Researcher: The target is a HypC/HybG/HupF family hydrogenase formation chaperone from the Terrabacteria group.

Target sequence: MCLGLPGRVVDVTPGTDLARVDVAGIVRDIDLGLLDGPFVPGDYVLIHSGFALERMTTEEARDALDVFAGGSVVGRDETSEGTTP

Starting antibody Fv: VH: QVQLVQSGAEVKKPGASVKVSCKASGYTFTSQSFHWVRQAPGQGLEWMGYIHFIIGAQKYHQNFKDRVTMTRDTSISTAYMELSRLRSDDTAVYYCARLKGESSPDRTFAYWGQGTTVTVSS VL: DIVMSQSPSSLSASVGDRVTITCKSSQSIYISGRGKNYLAWYQQKPGKSPKLLIYWASTLESGVPDRFSGSGSGTDFTLTISSLQPEDFATYYCQQPFSGYTFGQGTKLEIK

Structure prediction before any mutation:
């Protein structure tokens, strides 16, 4: 089992380590403080326990999403806006 | 109930190092960051950095980045802060602190150690 | 780092007085995704660790007397003690948990 989940940065609060990240269709608050910035919307990160652990390349994120899409029907974007893990 | 118990007072000479420990106990010891905050005599509170207890990764404030090392031992629920190349202006009470929630949604320091006085004098 | 500025730096008051302490951040600490201002207030007595009083700008920590209240949004925040008690003589700090985890310089509250 992978140590974390891939997530796509939705936005970053300026001047903070806090970002909104789409994790498996749910937008969550994620701490980017363990990684060097900057981050922009569309960047991918590996998430564990509310923290981003490392950046993902576009290829890494695509591979993870391809496995997800090929093995799952959970493609519907259903969000609980403002919810955190 | 979470309790943070720190190691005892230290007296050091300039150029030495000090290592302060912070042992967590109580109902919930979770995968939270352990923060370190210091307070020089008559001064305010100064955040130094944190270590994520489970991941073991650190974030240091730039003012301490080249002199501080934060570590932990998960087997005894203990975090450590080591400050090297001590100067007289490092004389302070050093606190460990932990966030209120299990994750970061409130991001407030609800739990504090009793403080460790470090005196640096020649 | 987000700079936190407190006012006043010190204050003398009598038991029973209403006391107001202000805190201003150098940028907004309101997080729209959460609908929260991430502003905490701490009380510290001489020789003791800081004690959390208020989080999210206005939410009282469990066990804190209701004479303490917090208000404000964005960059401007206020701590109020509605009827000062002898045990409230302390230094008060505001704090933000984002860039630098910075504290205000403190407000020392002394008895007249």
């Amino acid at each position: 089992m992978c140590l974390g989940l891939p997530g796509r940065v939705v936005d970053v609060t300026p001047g903070t380590d806090l970002a909104r990240v789409d994790v498996a269709g749910i937008v969550r608050d994620i701490d980017l403080g363990l990684l060097d910035g900057p981050f922009v919307p569309g960047d991918y990160v590996l998430i564990h326990s509310g923290f981003a652990l490392e950046r993902m390349t576009t290829e890494e994120a695509r591979d993870a999403l391809d496995v997800f899409a090929g093995g799952s029907v959970v493609g519907r974007d259903e969000t609980s806006e403002g919810t955190t893990p | 109930q979470v309790q943070l118990v720190q190691s005892g007072a230290e007296v050091k000479k300039p150029g030495a190092s000090v290592k302060v420990s912070c042992k967590a106990s109580g109902y919930t010891f979770t995968s939270q960051s352990f923060h370190w905050v210091r307070q020089a005599p008559g001064q305010g509170l100064e955040w130094m950095g944190y270590i994520h207890f489970i991941i073991g990764a650190q974030k240091y404030h730039q003012n301490f980045k080249d002199r501080v090392t934060m570590t932990r031992d998960t087997s005894i629920s203990t975090a450590y802060m080591e400050l090297s190349r001590l100067r007289s202006d490092d004389t302070a009470v050093y606190y460990c602190a932990r966030l209120k929630g299990e994750s970061s949604p409130d991001r407030t320091f609800a739990y504090w150690g009793q403080g460790t006085t470090v005196t640096v004098s020649s | 780092d987000i700079v936190m500025s407190q006012s006043p730096s010190s204050l003398s008051a009598s038991v029973g007085d209403r006391v107001t302490i202000t805190c201003k951040s150098s940028q907004s600490i309101y997080i729209s995704g959460r609908g929260k201002n991430y502003l905490a207030w701490y009380q510290q007595k001489p020789g003791k660790s800081p004690k959390l009083l208020i989080y999210w700008a206005s939410t009282l920590e469990s066990g804190v007397p209701d004479r303490f209240s917090g208000s404000g949004s964005g960059t401007d925040f206020t701590l109020t003690i509605s009827s000062l008690q002898p045990e409230d003589f302390a230094t008060y700090y505001c704090q933000q948990p984002f860039s630098g985890y910075t504290f205000g310089q403190g407000t020392k509250l002394e008895i007249k």

Modeller: All structures and binding effects discussed here are inferred by computation rather than observed.

Researcher: I number each chain sequentially, with H: and L: for the binder's heavy and light chains and no prefix for the target. The first variant has G to F at position L:33, R to T at L:34 and F to Y at L:98. The starting design has no reliable pose to read contacts from. Is the variant predicted to hold the target more tightly?

Modeller: Seemingly not; its grip loosens. It has no reliable pose either, so contacts cannot explain the loss. The starting design remains the incumbent, our best so far.

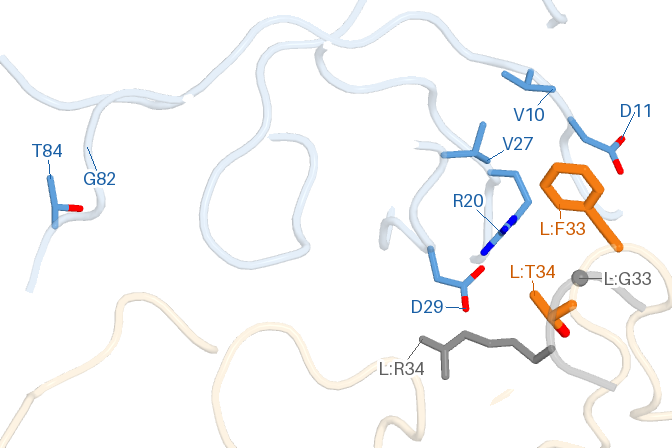
G to F at L:33 and R to T at L:34 near target D11, R20 and D29, with old side chains gray, new ones orange and target residues blue. Throughout, dashed lines are the polar contacts of just the one model drawn; the text goes by what most predictions agree on, which may be fewer bonds.

Researcher: Next come Y to I at position H:50, S to Y at H:103 and G to Q at L:33, again with no known contacts. Is that a predicted gain or loss for binding?

Modeller: Seemingly a loss. The binder's placement stays uncertain, which leaves the cause open.

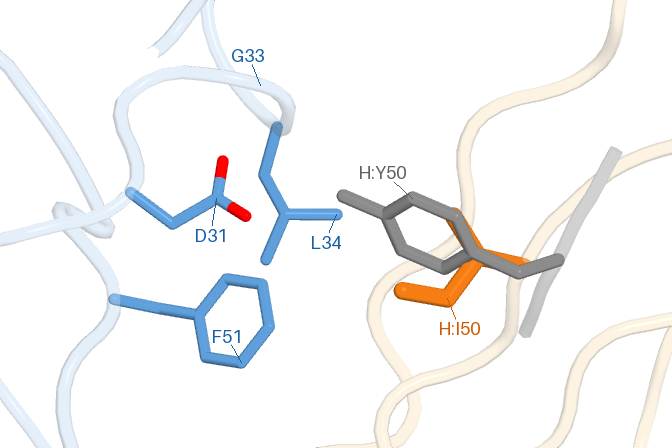
Y to I at H:50, with target D31, G33, L34 and F51.

Researcher: From the same unplaced start, estimate whether Y to Q at position H:50, Q to M at H:58 and G to Y at L:33 improve, impair or maintain binding.

Modeller: They likely improve it, and all three enter the incumbent. A defined pose appears. L:Y33, in CDR-L1, rests against D11, A19 and R20 and hydrogen-bonds to the backbone of L18 and A19. In CDR-H2, H:Q50 packs against L34, which H:M58 only grazes. Tyrosine offers the target's strands a ring and a hydroxyl that glycine lacks, a plausible anchor, though the three replacements share the credit.

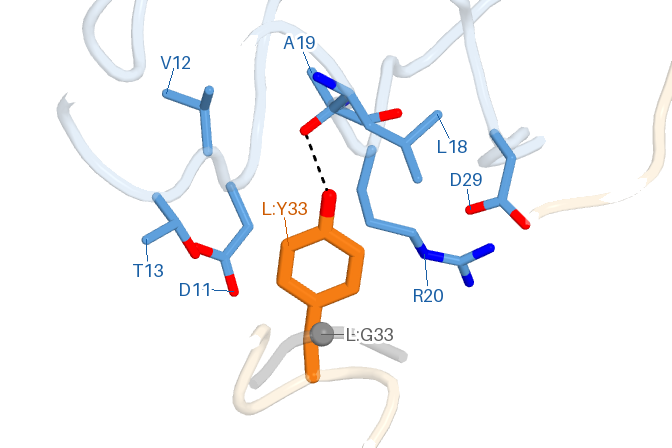
G to Y at L:33 near target D11, L18, A19 and R20, with the old binder laid onto the new pose.

Researcher: Now take S to T at position H:33, Q to Y at H:50 and I to V at H:55. The serine brushes F51, the glutamine meets L34, and the isoleucine lies against H48 and L53. Does this strengthen predicted binding?

Modeller: No, it stays about the same, and the incumbent stands. H:T33 and H:Y50 both pack against F51, the tyrosine also meets L34, and H:V55 keeps only L53. Meanwhile H:K59 loses its contacts with L34, L35 and D36, which may cancel the added packing.

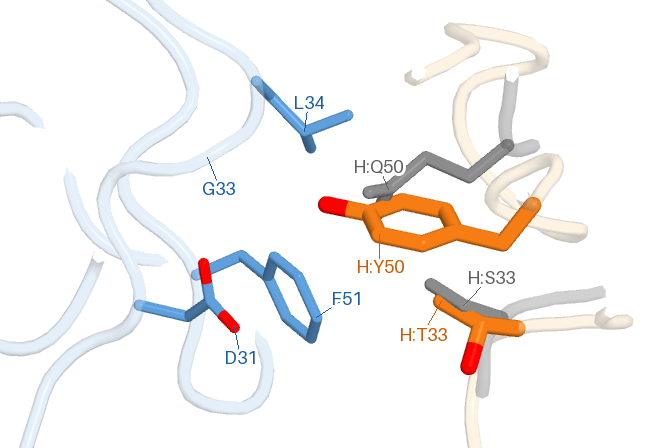
Q to Y at H:50 and S to T at H:33, with target L34 and F51.

Researcher: Consider R to E at position H:107 and F to L at L:98. The arginine, in CDR-H3, forms salt bridges with D17 and D31, bonds to the D17 backbone and touches L18. The phenylalanine rests on T16. Is the modelled hold tighter?

Modeller: Seemingly not; it loosens, and the pose becomes uncertain. Glutamate beside two aspartates would probably be repelled, although the smaller leucine may contribute too.

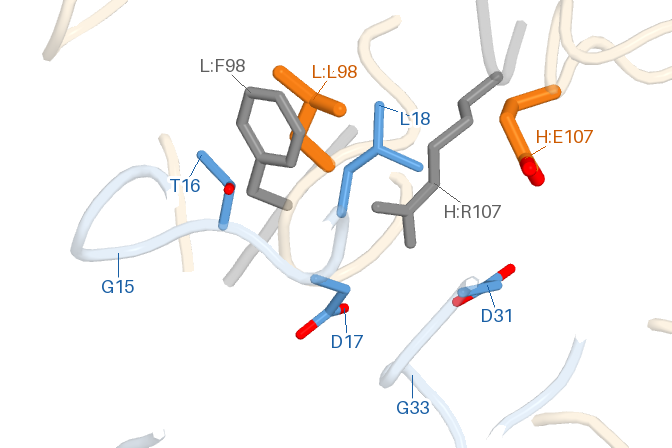
R to E at H:107 and F to L at L:98, with target T16, D17, L18 and D31.

Researcher: What about E to V at position H:102 and Y to V at L:33? The glutamate has no steady partner, while the tyrosine engages D11, L18, A19 and R20. Is the prediction a gain or a loss?

Modeller: Seemingly a large loss, with no dependable pose. Valine has neither tyrosine's reach nor its hydroxyl, so that anchor is probably gone, but the effect of H:V102 cannot be separated out.

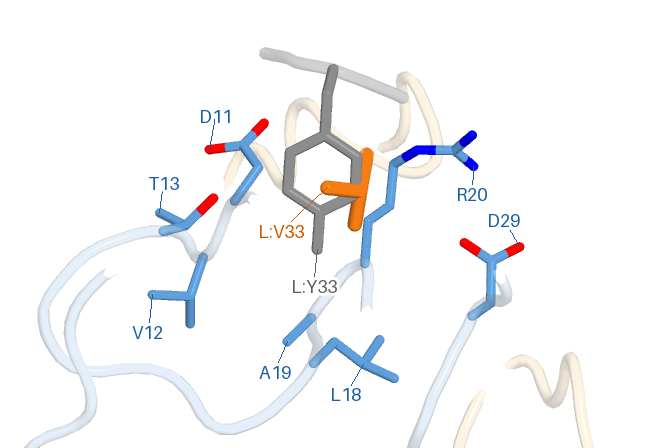
Y to V at L:33, with target D11, L18, A19 and R20.

Researcher: Another variant has Y to R at position L:33 and R to H at L:34. It replaces the same tyrosine and an arginine salt-bridged to D29. Estimate the effect on binding.

Modeller: It likely impairs binding severely, and the binder cannot be placed reliably. A new arginine might repel R20, while the shorter, mostly neutral histidine would be a poor partner for D29.

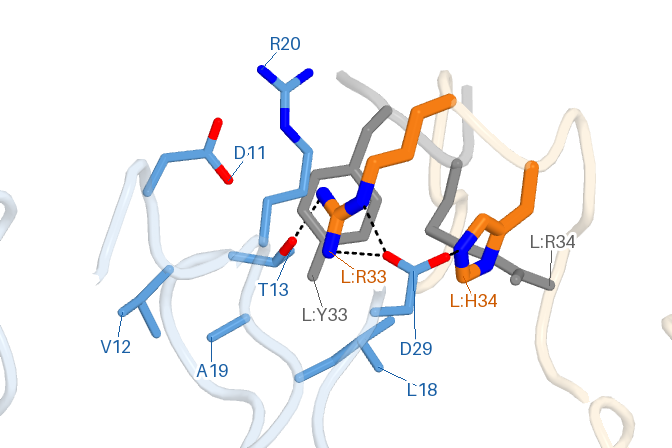
Y to R at L:33 and R to H at L:34, with target D11, R20 and D29.

Researcher: Take Q to Y at position H:50 and Y to H at L:30. The old residues pack against L34 and skim T13, respectively. Does the pair strengthen computed binding?

Modeller: No, it gets much weaker, and no clear pose remains. Tyrosine may crowd the area around L34, but it also appears in an earlier tie, so that cannot be the whole explanation.

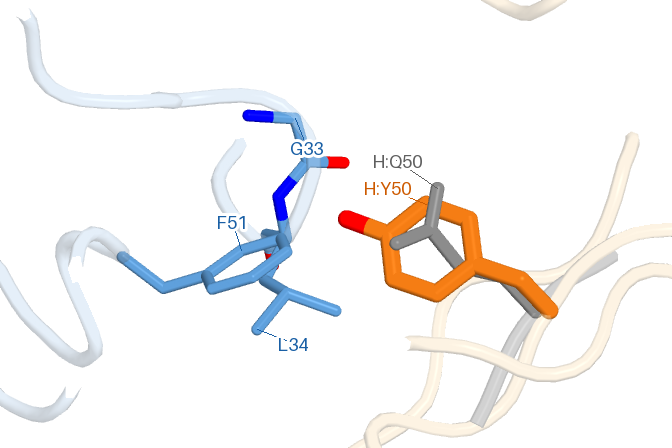
Q to Y at H:50 near target G33, L34 and F51, with the variant laid onto the earlier design's pose.

Researcher: Next are I to V at position H:55, where isoleucine touches H48 and L53, and F to Y at L:98, where phenylalanine touches T16. Is this variant expected to hold on more tightly?

Modeller: Seemingly yes, by a wide margin, and both replacements join the incumbent. L:Y98, in CDR-L3, keeps T16 and adds a backbone-to-backbone hydrogen bond with D17. H:V55 keeps L53, while H:I54 takes over H48. H:S33 now packs against F51 and H:R107 against D17, though L:I31 loses T13.

The new bond does not use the tyrosine hydroxyl, so I infer a better seating of the loops. Each replacement appears earlier in a variant that brings no gain, and neither can be credited alone.

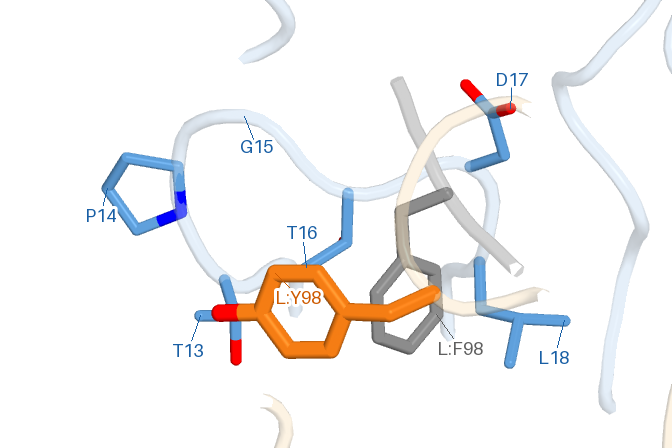
F to Y at L:98, with target G15, T16 and D17.

Researcher: On that incumbent, take Q to Y at position H:50 and E to K at H:102. The glutamine meets L34, and the glutamate now grazes S49 and G50. Do you expect a gain or a loss?

Modeller: Seemingly a heavy loss. Without a trustworthy pose, contacts cannot tell us whether the added bulk or the charge reversal matters more.

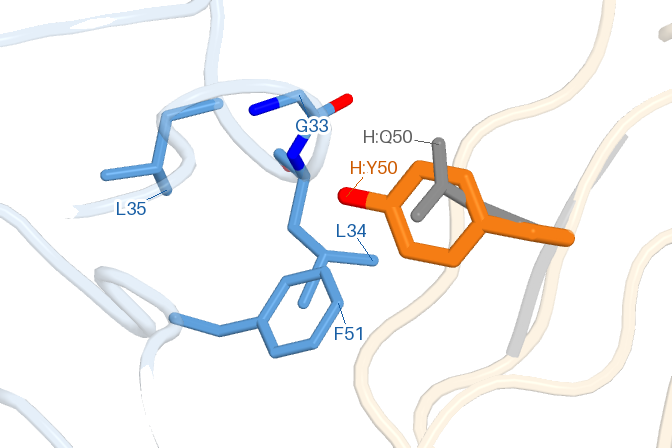
Q to Y at H:50 near target L34, L35 and F51, with the variant laid onto the earlier design's pose.

Researcher: Now Q to Y at position H:50, beside L34, comes with D to T at H:106, which has no stable target contact. Estimate whether that improves, impairs or maintains binding.

Modeller: It likely impairs it greatly, and the pose is again unresolved. The aspartate might help shape CDR-H3 next to H:R107, but that is conjecture, and the tyrosine may be responsible.

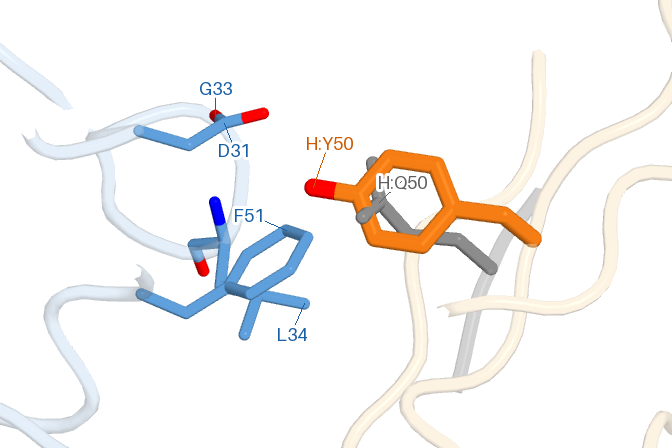
Q to Y at H:50, with target D31, G33, L34 and F51.

Researcher: Consider H to I at position H:52 and P to R at H:105. The histidine lies against L34 and F51 and hydrogen-bonds to the H48 backbone, and the proline touches D29. Does this strengthen predicted binding?

Modeller: No, it stays about the same, so the incumbent is kept. Both new residues retain the packing partners, but the bond to H48 goes. So do the contacts of H:I54 with H48, H:K59 with L35 and H:R107 with L18. In return, H:S104 reaches F51, L:W56 reaches L18, and L:Y98 bonds to the P14 backbone. The exchanges appear to balance.

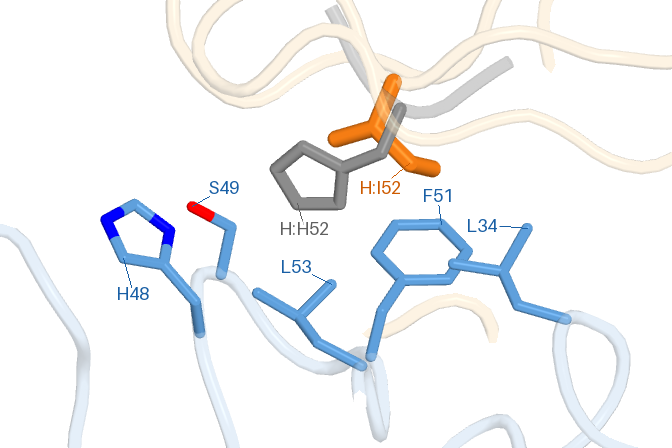
H to I at H:52, with target L34, H48 and F51.

Researcher: Suppose H to I at position H:52 comes with Q to Y at H:50 instead. Both old residues touch L34, and the histidine also engages F51 and H48. Is the predicted grip tighter?

Modeller: Seemingly not; it loosens. Both new residues pack against L34 and F51, but H:K59 gives up L34, L35 and D36 for a bond to the G33 backbone. The previous variant carries H:I52 without losing the D36 salt bridge, which suggests that the tyrosine displaces the lysine.

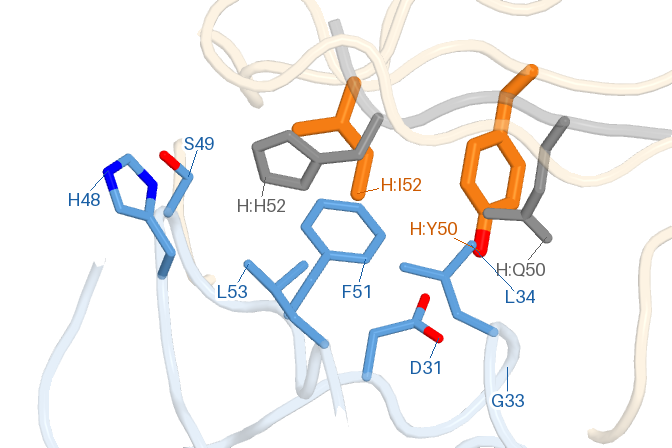
H to I at H:52 and Q to Y at H:50, with target G33, L34, H48 and F51.

Researcher: Next are K to T at position H:59 and Y to V at L:38. The lysine packs against L34, bonds to the L35 backbone and pairs with D36. The tyrosine rests on L18. Is this a computed gain or loss?

Modeller: Seemingly a large loss. H:T59 only bonds to the G33 backbone, while L:V38 still touches L18. L:Y33 trades V12 for a bond to the A19 backbone, and L:Y98 adds P14 and G15. Short, neutral threonine cannot do the lysine's three jobs, which is a likely cause, though losing the L:38 ring may also count.

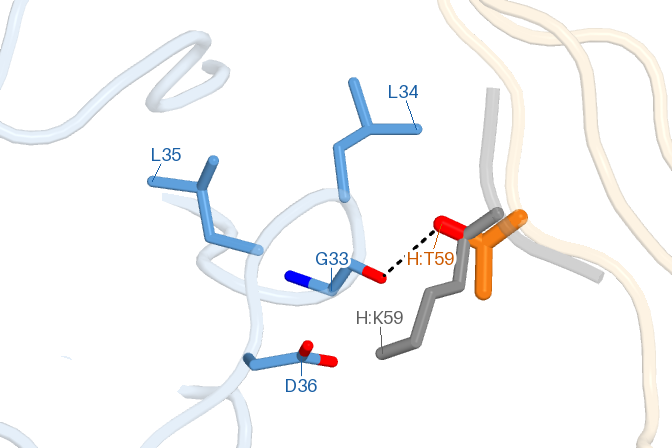
K to T at H:59, with target G33, L34, L35 and D36.

Researcher: Take H to L at position H:52 and I to A at H:54. The histidine engages L34, F51 and the H48 backbone, and the isoleucine leans on H48. What is your estimate for binding?

Modeller: The pair likely maintains it, and the incumbent stays. H:L52 keeps L34 and F51, while H:A54 scarcely reaches H48. L:Y33 and L:Y98 gain hydrogen bonds with A19 and T16, respectively, and L:R34 no longer sits close to the like charge of R20. The H48 contacts seem dispensable, at least when others compensate.

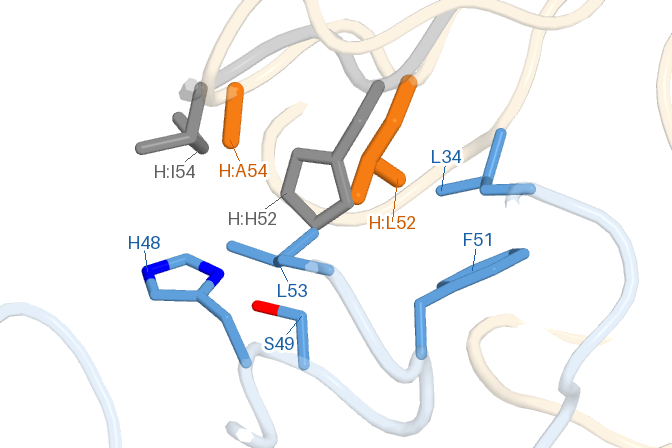
H to L at H:52 and I to A at H:54, with target L34, H48 and F51.

Researcher: Now Q to Y at position H:32, where glutamine touches S49, joins Q to Y at H:50 and H to I at H:52, whose old residues together cover L34, F51 and H48. Does that strengthen modelled binding?

Modeller: No, it gets far weaker. H:Y32 finds no steady partner, H:Y50 meets L34 and F51, and H:I52 keeps only F51. L:Y33 gains a bond to D29, but H:K59 again leaves L34, L35 and D36 for G33. The drop exceeds that of the H:50 and H:52 pair alone, so replacing H:Q32 probably adds a cost, perhaps through losing S49.

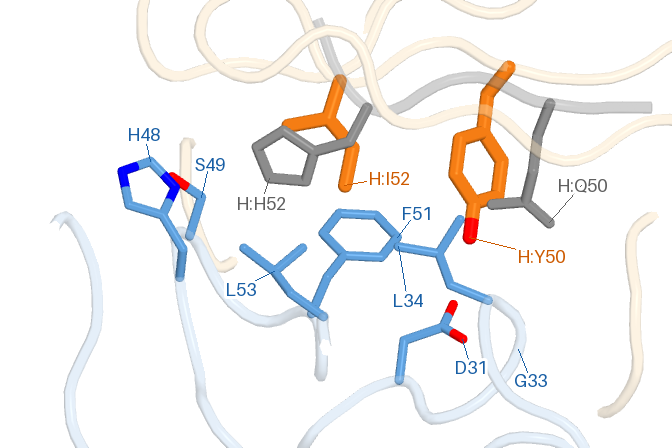
Q to Y at H:50 and H to I at H:52, with target L34, H48, S49 and F51.

Researcher: Consider Q to Y at position H:50, G to D at H:101 and P to G at L:97. Only the glutamine has a steady contact, with L34. Is this variant predicted to hold more tightly?

Modeller: Seemingly not; its grip loosens sharply. H:Y50 meets L34 and F51, and the other two still lack steady contacts. H:E102 gains F51, but H:S33 loses it, H:I54 loses H48, and H:K59 loses L34. Replacing glycine and proline changes backbone freedom, so altered loop shapes may add to the tyrosine's effect.

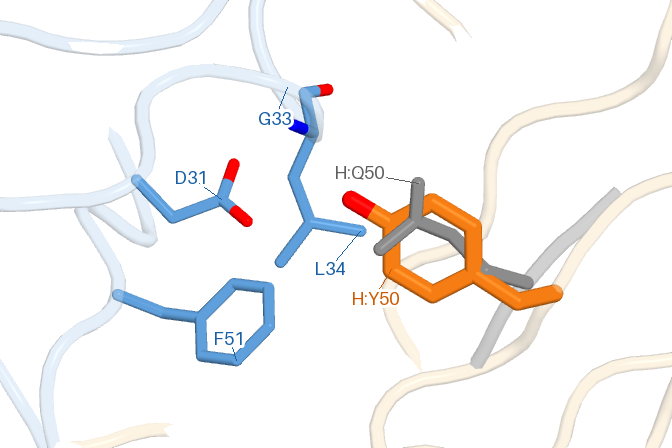
Q to Y at H:50, shown beside target D31, G33, L34 and F51.

Researcher: Which design is best overall?

Modeller: The incumbent, carrying Y to Q at H:50, I to V at H:55, Q to M at H:58, G to Y at L:33 and F to Y at L:98. It is predicted to bind far better than the start, with moderate confidence in its interface.

Final design: VH: QVQLVQSGAEVKKPGASVKVSCKASGYTFTSQSFHWVRQAPGQGLEWMGQIHFIVGAMKYHQNFKDRVTMTRDTSISTAYMELSRLRSDDTAVYYCARLKGESSPDRTFAYWGQGTTVTVSS VL: DIVMSQSPSSLSASVGDRVTITCKSSQSIYISYRGKNYLAWYQQKPGKSPKLLIYWASTLESGVPDRFSGSGSGTDFTLTISSLQPEDFATYYCQQPYSGYTFGQGTKLEIK

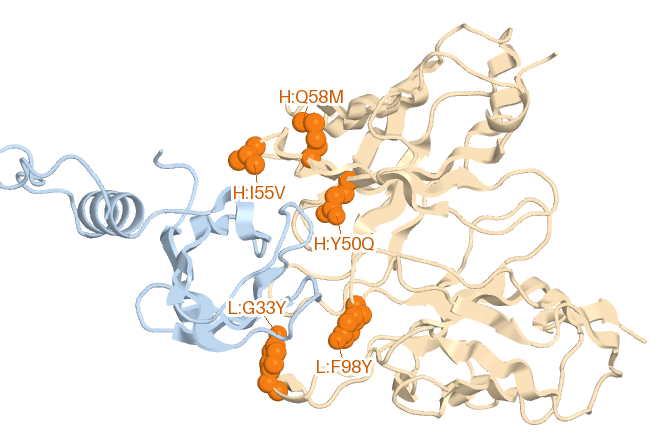
The whole final complex, with the target pale blue, the binder pale orange and side chains that differ from the start as orange spheres.

Researcher: What does this target want from a binder?

Modeller: The predictions favor long, positive side chains facing its aspartates: H:R107 at D17 and D31, H:K59 at D36, and L:R34 at D29. They favor tyrosine at L:33, packing against D11, V12 and R20 and bonding to the L18 backbone. Along G15 to D17, they favor a CDR-L3 that makes backbone hydrogen bonds through L:Y98, L:S99 and L:G100.

Over the hydrophobic L34, F51 and L53, moderate size seems enough: glutamine at H:50, valine at H:55 and histidine at H:52, where isoleucine or leucine is tolerated in some combinations. Nearby, H:Q32 is worth keeping against S49.

They argue against reversing the charge at H:107, shortening H:K59, or putting valine or arginine at L:33. Tyrosine at H:50 at best ties, and wherever a pose is defined, its added F51 contact comes with lost H:K59 contacts. Because every variant combines replacements, these preferences for single positions remain inferences.